The target was methyltransferase type 11 from Flavobacteriaceae, possibly a single domain of it, and the binder was a nanobody, with each chain numbered sequentially from its first residue.

Target sequence: MDVTIYKTNVNNEHVAQQVITQLQAIIPDFMINFDLEDCDNILRLSGNRMVSDLVIQCLTSNGFECSEIV

Starting nanobody sequence: QVQLVESGGGLVQPGGSLRLSCAASGFSSSITMMAWFRQAPGKEREGVSWLALSLGITTYVDSVKDRFTISRHNANNTVYLQMNMLKPEDTAIYYCAASELIRRRGRYYYEYYWGQGTQVTVSS

Here is the predicted structure of the unmutated complex.
Amino acid sequence: MDVTIYKTNVNNEHVAQQVITQLQAIIPDFMINFDLEDCDNILRLSGNRMVSDLVIQCLTSNGFECSEIV
Amino acid sequence: QVQLVESGGGLVQPGGSLRLSCAASGFSSSITMMAWFRQAPGKEREGVSWLALSLGITTYVDSVKDRFTISRHNANNTVYLQMNMLKPEDTAIYYCAASELIRRRGRYYYEYYWGQGTQVTVSS
Repeated sequence: MDVTIYKTNVNNEHVAQQVITQLQAIIPDFMINFDLEDCDNILRLSGNRMVSDLVIQCLTSNGFECSEIV
Repeated sequence: QVQLVESGGGLVQPGGSLRLSCAASGFSSSITMMAWFRQAPGKEREGVSWLALSLGITTYVDSVKDRFTISRHNANNTVYLQMNMLKPEDTAIYYCAASELIRRRGRYYYEYYWGQGTQVTVSS
């Protein structure tokens, strides 16, 4: 199981809750952690398949930035 | 406190059908997902099907897609797994699960609650 980390500009708790709920519905097989106390508003996903395109599309379609940290 | 009790398991021949039920109690608005997991002998527990409660979206692993259906009856807090065209590979203990969204100081993550499981055996 691999951990993938994303930098985002989601800095509001209400928006973060909406985003994580939408992601859970799309990728329910992943463990999802969203940390807004980090200055990069870190989204962490743990799972067994490649989902970066889905995650980035989910955030950008809602008007937020999202980039995978390598 | 969330409590989940599974029922409906049993022995069935290949190609047969079973319907599993999960009676849920102690739910709060922070419970966002109901799911079915399974564990075959000597293997790790794996997810099978998920139901996002507020959105109504259902998801399945490829191996059960078009054969299994997860559903919920609004009147009685019961989640079902209809299993059709059963194969010997589906033999496992099936667990009902619920996920709770936890919020702590700007961190958001999920915790799972588990039932005790119901045995499904597919054998000729």

Every structure and every outcome below was computed from modelled interfaces; none was measured at the bench.

The first step combined two mutations in CDR3, R to F at position 105 and Y to S at position 110. In the template, R105 had only a marginal contact with the target's E37. Y110 did much more: its ring lay against the target's I20, Q24 and I32, and its hydroxyl hydrogen-bonded to Q24 and to the backbone of I20. Introducing the pair gave a predicted decline in binding, and the template was kept. The modelled complex did not settle into a dependable arrangement, so no new contacts could be read. Serine is too small to replace a tyrosine ring, which may have contributed, but the two mutations were not separated.

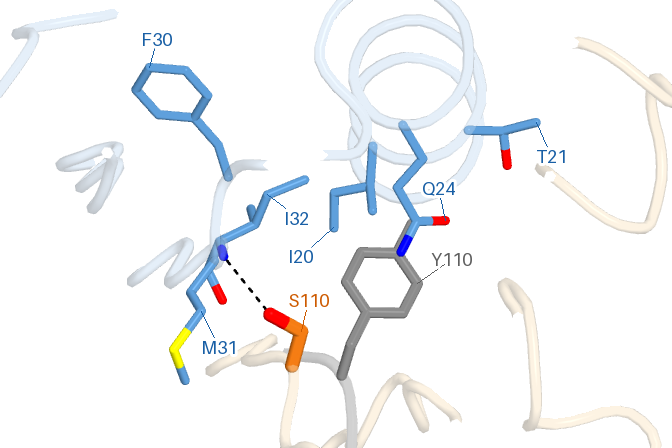
Y to S at position 110, with the old side chain in gray, the new one in orange and the target's I20, Q24, M31 and I32 in blue. In every panel, a dashed line is a polar contact in that particular model; the text counts only contacts that most of the models share.

The next step was A to P at position 52, in CDR2, where the small alanine side chain rested against the target's A25. With this mutation applied to the binder, binding was predicted to go down, and by a large margin. The template stayed as it was. Again the model gave no reliable placement. Proline restricts the backbone and may have disturbed the loop, though no contact was available to confirm it.

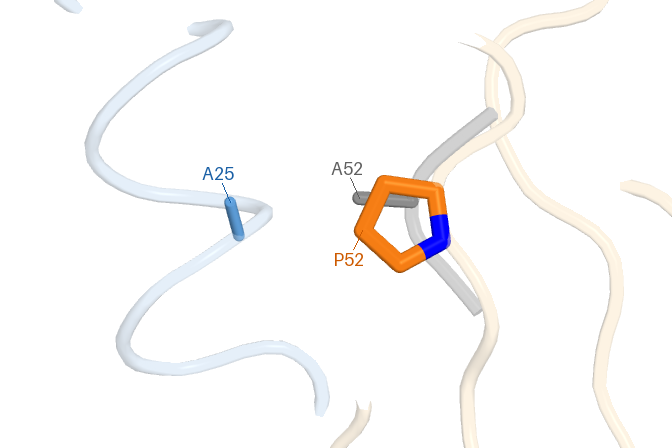
P in place of A at position 52, laid onto the earlier design's pose beside the target's A25.

The same position was then changed from A to Y, with the same starting contact to the target's A25. It seemed that this mutation, placed in the template, was strongly unfavorable to predicted binding, and it was not carried forward. No trustworthy interface was modelled. Tyrosine is far bulkier than alanine, so crowding was a plausible cause, but only an inference.

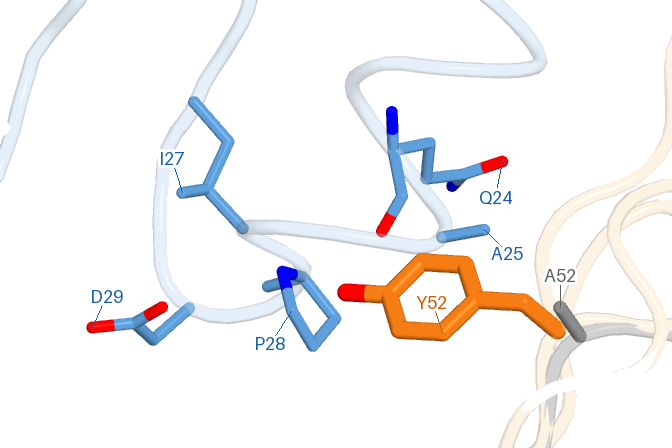
Y in place of A at position 52, laid onto the earlier design's pose near the target's Q24, A25 and P28.

Attention moved to CDR3 with R to S at position 103. The arginine formed a salt bridge with the target's E13. The mutation probably improved binding, according to the prediction, and the S103 design became the new template. The serine made only slight contact with the target's Q17, while the binder's Y108 gained a contact with the target's F34. A lost salt bridge would not by itself suggest a gain, and the contacts did not fully explain this one.

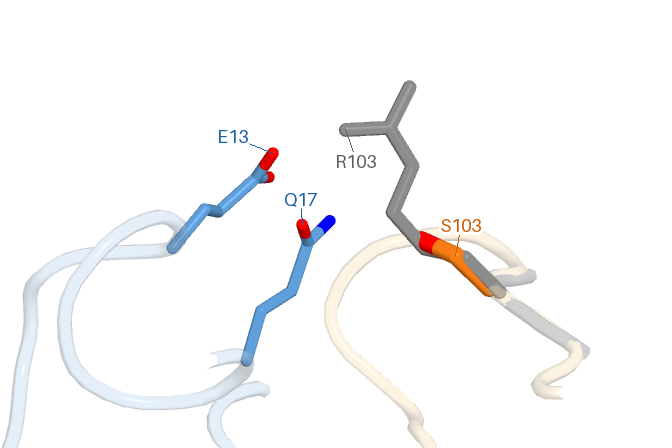
R to S at position 103, near the target's E13 and Q17.

Next came Y to V at position 108, also in CDR3. The tyrosine lay across the target's E13, A16, Q17, F34 and L36, and its backbone paired with that of F34. Compared with the template, the mutation was predicted to enhance affinity for the target, and by a large margin, so V108 was carried forward. The valine kept its contacts with E13, A16 and Q17, added I20, and preserved the backbone pairing, while giving up F34 and L36. Around it, S103 gained a hydrogen bond to the target's Q17, the backbone of G106 gained one to E13, and the hydroxyl of Y110 exchanged its bonds to Q24 and the I20 backbone for one to the F30 backbone. A likely reading is that a smaller, greasy side chain let the loop settle more favorably.

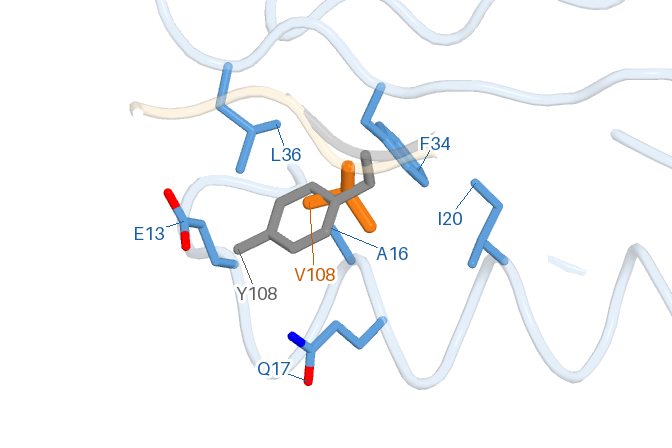
Y to V at position 108, against the target's E13, A16, Q17, I20, F34 and L36.

Two mutations were then made together: S to T at position 28, in CDR1, and S to V at position 54, in CDR2. S28 had no lasting contact with the target, and S54 only grazed T21. Binding to the target was examined for this double variant, and the predicted result was parity with the template, which was retained. T28 still made no steady contact, while V54 rested more firmly on T21. That extra contact appeared to add little, although the pair was never split.

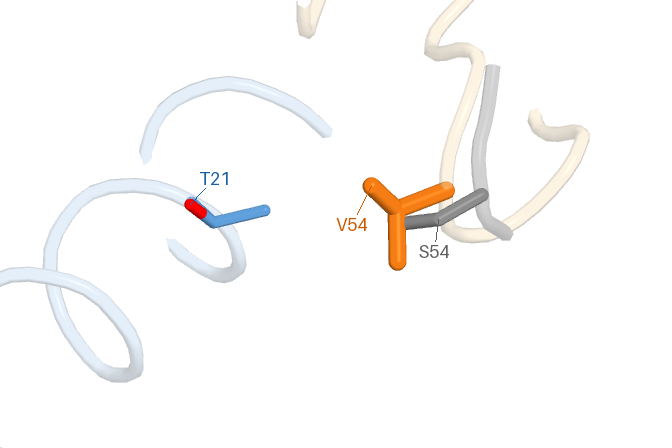
S to V at position 54, beside the target's T21.

The step after that was L to I at position 101, in CDR3, where the leucine sat against the target's Q17 and I20. Introducing it gave no appreciable shift in predicted binding, and the template remained L101. The isoleucine touched the same two residues. The two side chains are similar in size and equally nonpolar, which probably explains the tie.

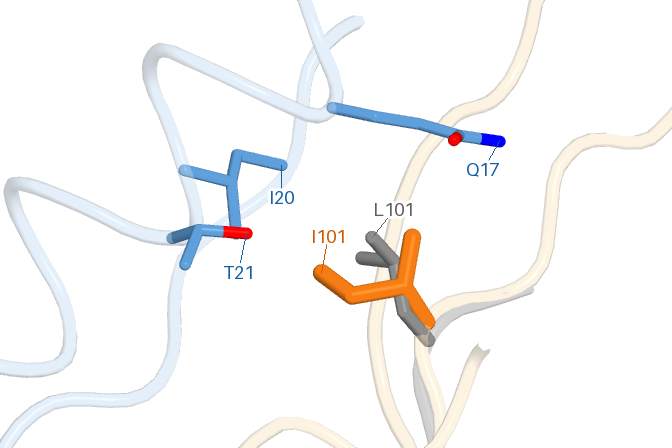
L to I at position 101, near the target's Q17, I20 and T21.

R to Y at position 104 followed, two residues before G106 in CDR3. The arginine had no more than a passing contact with the target's E13. With the mutation applied, binding was predicted to stay about flat, and the template was not changed. Tyrosine had the same faint contact with E13, suggesting that this side chain contributed little in either form.

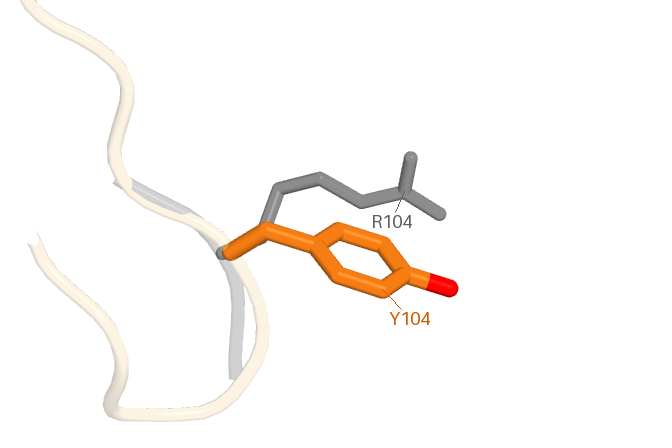
R to Y at position 104, where no target residue was close enough to be drawn.

In CDR2, W to F at position 50 came next. The tryptophan covered the target's P28 and D29, and its side chain hydrogen-bonded to the backbone of P28. The mutation seemed strongly unfavorable to predicted binding when placed in the template, so W50 was kept. Phenylalanine still covered P28 and D29 but could not form the hydrogen bond, the likeliest source of the loss. Other contacts shifted too: A52 lost A25 and L101 lost I20, while S103 gained contacts with E13 and Q17.

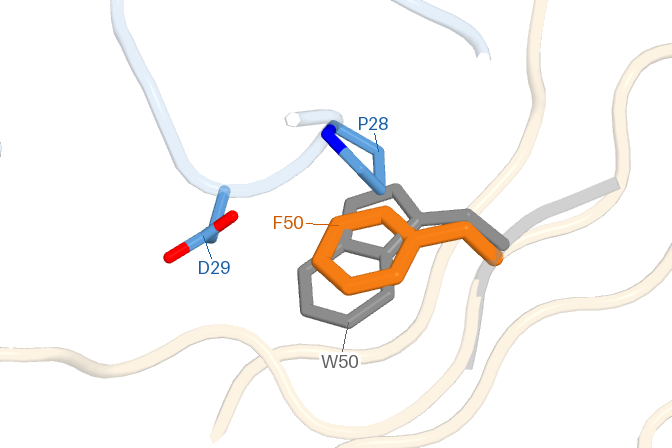
W to F at position 50, over the target's P28 and D29.

A double step in CDR3 then paired R to T at position 104 with V to Y at position 108. R104 grazed the target's E13, whereas V108 rested on E13, A16, Q17 and I20 and paired through its backbone with F34. Together the mutations probably impaired binding severely, by the prediction, and neither was carried forward. T104 made no steady contact. Y108 regained F34 and L36 but lost I20, and the hydrogen bonds from S103 to Q17 and from the G106 backbone to E13 disappeared. This agreed with the earlier gain from valine at 108, although the change at 104 clouded the comparison.

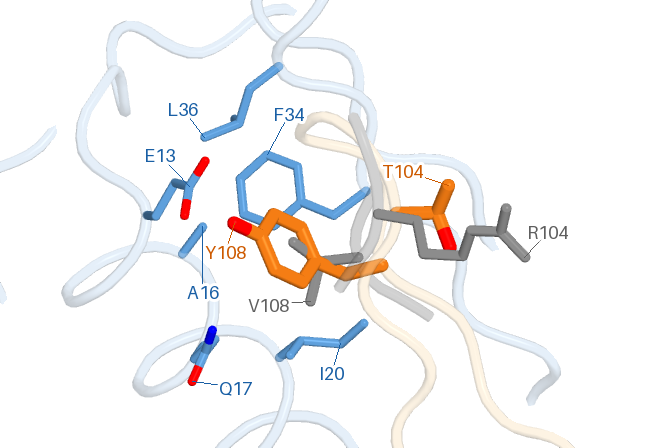
V to Y at position 108 and R to T at position 104, near the target's E13, A16, Q17, I20, F34 and L36.

Y to H at position 109, in CDR3, altered a ring that lay against the target's N33. Compared with the template, it was predicted to preserve affinity for the target, with no clear difference either way, and Y109 stayed. Histidine kept the contact with N33. Both side chains are flat, polar rings, which may be why the exchange was tolerated.

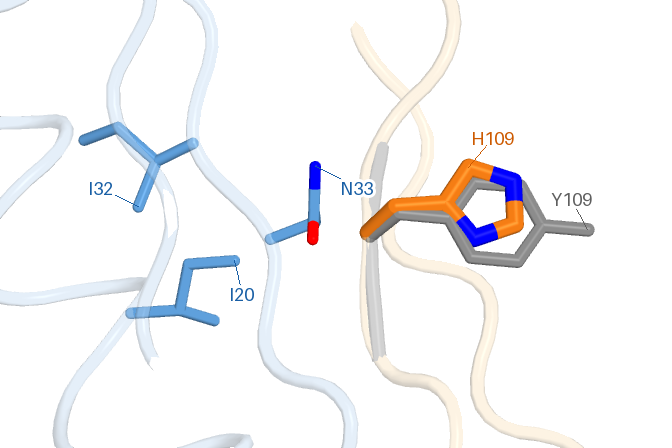
Y to H at position 109, near the target's N33, I20 and I32.

The next mutation was T to V at position 32, in CDR1, where the threonine hydrogen-bonded to the target's Q24. Binding was examined for the variant, and the predicted result was a loss relative to the template, which kept T32. Valine is close to threonine in size but has no hydroxyl, and it made only light contact with T21 and Q24. Losing the polar interaction probably accounted for the decline.

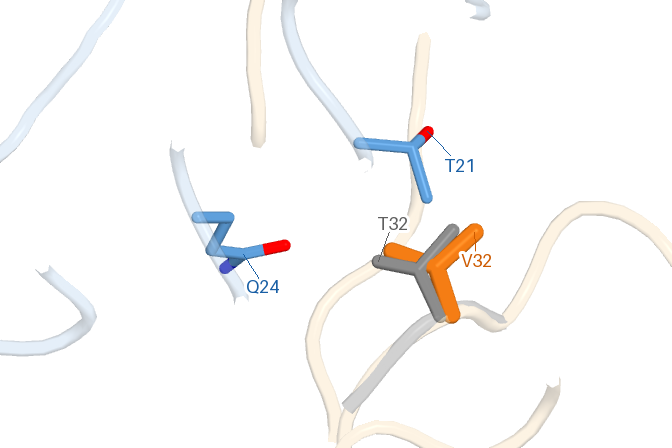
T to V at position 32, near the target's T21 and Q24.

Near the end of CDR3, Y to R at position 112 replaced a ring that rested on the target's M31. Its introduction gave a decline in predicted binding, and the template was unchanged. The arginine touched P28 and M31 only lightly. Elsewhere, the binder's R107 gained a salt bridge with D35, but this evidently did not compensate. A charged chain was probably a poorer partner for M31 than an aromatic ring.

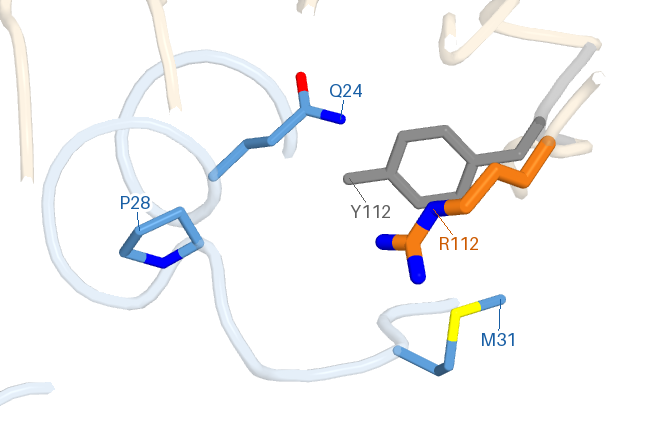
Y to R at position 112, near the target's Q24, P28 and M31.

L to M at position 55, in CDR2, concerned a side chain at the edge of the target's A25. With the mutation applied to the binder, binding was predicted to stay about level, and L55 was kept. Methionine made a fuller contact with A25, while L101 lost its contact with I20. Those changes may have offset each other.

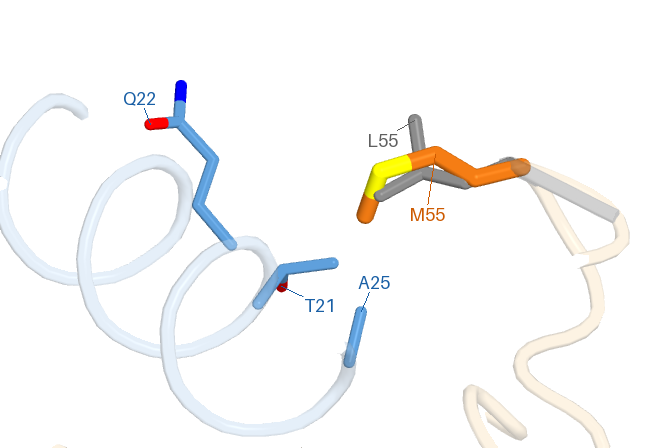
L to M at position 55, near the target's T21, Q22 and A25.

Another pair in CDR3 joined R to K at position 104 with Y to F at position 110. R104 still only brushed the target's E13. Y110 lay against I20, Q24, M31 and I32, and its hydroxyl bonded to the backbone of F30. In the template the pair seemed inconsequential for predicted binding, and it was not adopted. K104 kept the faint contact with E13. F110 held on to I20 and Q24 but lost the hydrogen bond, which suggests that the ring mattered more than the hydroxyl, with the reservation that both positions had changed.

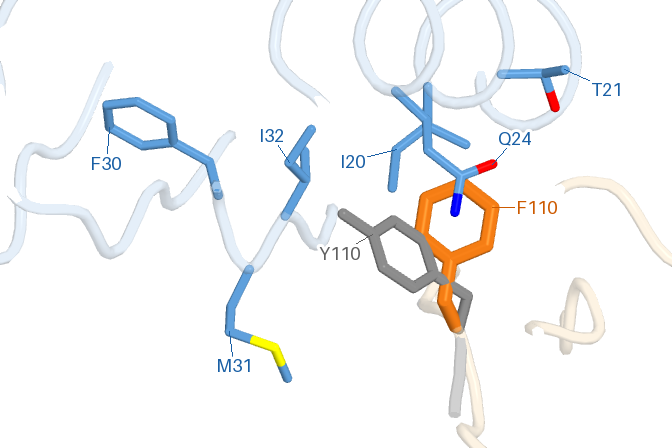
Y to F at position 110, near the target's I20, Q24, F30, M31 and I32.

Two loops changed together in the following step: A to H at position 52, in CDR2, and R to Q at position 107, in CDR3. A52 rested on the target's A25, and R107 had only slight contact with E13, F34 and D35. The combination probably improved binding, by the prediction, and both mutations entered the template. The H52 side chain hydrogen-bonded to the backbone of T21 and lay against Q24 and A25, while Q107 hydrogen-bonded to D35. S99 lost its bond to Q24. The new polar contacts offered a reasonable explanation, but the gain could not be assigned to either mutation alone.

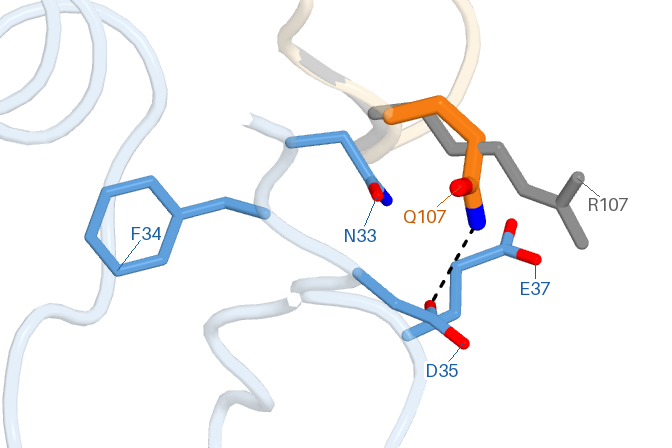
R to Q at position 107, near the target's N33, F34, D35 and E37.

G to I at position 106, in CDR3, was tried on that improved design. The glycine's backbone paired with that of the target's L36 and also hydrogen-bonded to E13. Compared with the template, the mutation was predicted to reduce affinity for the target greatly, and G106 was retained. Isoleucine kept the pairing with L36 and added contacts with L36 and E37, but the bond to E13 vanished, as did Q107's contacts with D35. The added bulk probably displaced the loop.

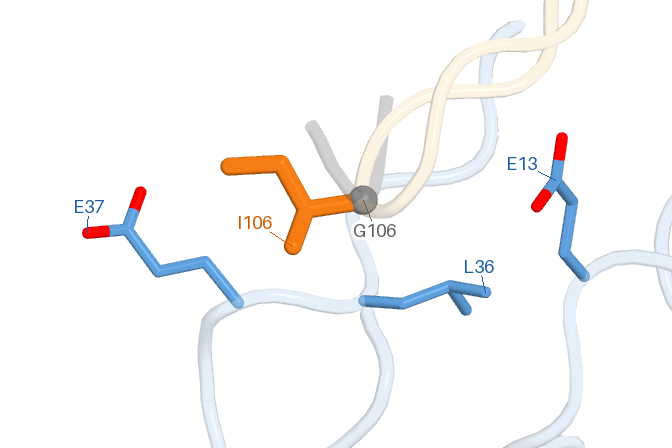
G to I at position 106, near the target's E13, L36 and E37.

W to N at position 50 returned to the CDR2 tryptophan, which still covered the target's P28 and D29 and hydrogen-bonded to the P28 backbone. Binding was examined for this variant, and the predicted result was a large loss relative to the template, which therefore kept W50. Asparagine touched only P28 and did not restore the hydrogen bond; T32 also lost its bond to Q24. Asparagine is polar but much smaller, so it probably could not replace the tryptophan's broad surface.

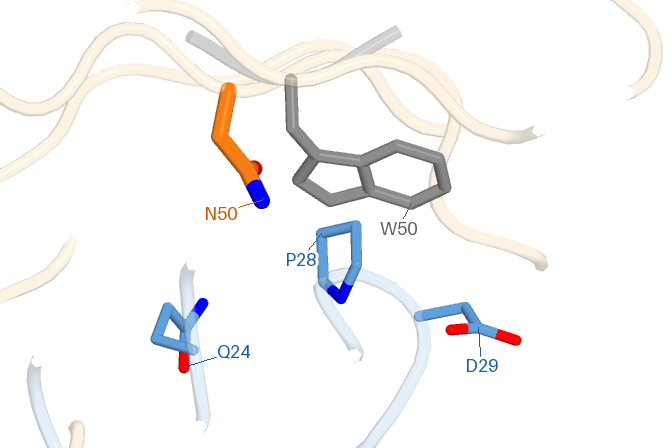
W to N at position 50, near the target's Q24, P28 and D29.

The best design overall was the one carrying H52, S103, Q107 and V108, and it was predicted to bind far better than the starting nanobody.

Final nanobody sequence: QVQLVESGGGLVQPGGSLRLSCAASGFSSSITMMAWFRQAPGKEREGVSWLHLSLGITTYVDSVKDRFTISRHNANNTVYLQMNMLKPEDTAIYYCAASELISRRGQVYYEYYWGQGTQVTVSS

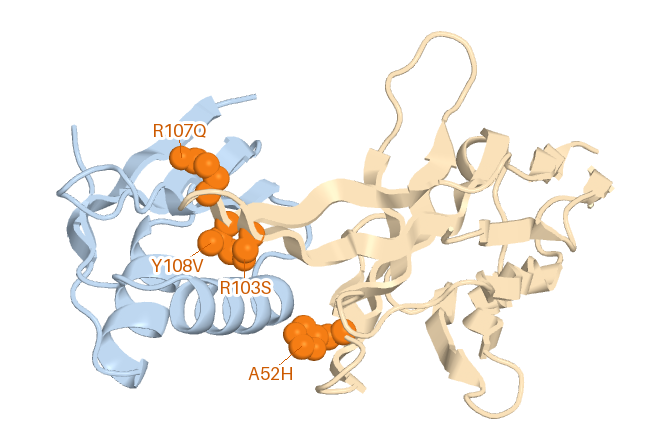
The whole final complex, with the target in pale blue, the binder in pale orange and the side chains that differ from the start shown as orange spheres.

Taken together, the predictions favored a binder that pressed a CDR3 strand along the target's F34 to L36 edge while filling the neighboring helical surface with modest, nonpolar side chains. Position 108 favored valine over tyrosine against E13, A16, Q17 and I20, and position 101 accepted either leucine or isoleucine. Position 106 favored glycine, whose backbone reached both E13 and L36; a bulky residue there was best avoided.

At position 50, tryptophan was favored for both its broad contact with P28 and D29 and its hydrogen bond to the P28 backbone. Phenylalanine kept the first without the second, and asparagine kept little of either. Position 32 favored a hydroxyl facing Q24. Position 112 favored an aromatic ring over arginine against M31, and position 109 accepted tyrosine or histidine beside N33. An aromatic ring also seemed useful at 110, though both tests there included a second mutation.

Position 52 tolerated neither proline nor tyrosine, while histidine succeeded alongside glutamine at 107, so their separate merits remained open. Serine at 103 was favored even though it gave up a salt bridge with E13, a reminder that an added charge pair was not automatically an advantage. Positions 54, 55 and 104 offered little clear leverage: changes at 55 and, when made alone, at 104 left the prediction about level, as did the paired change that included 54.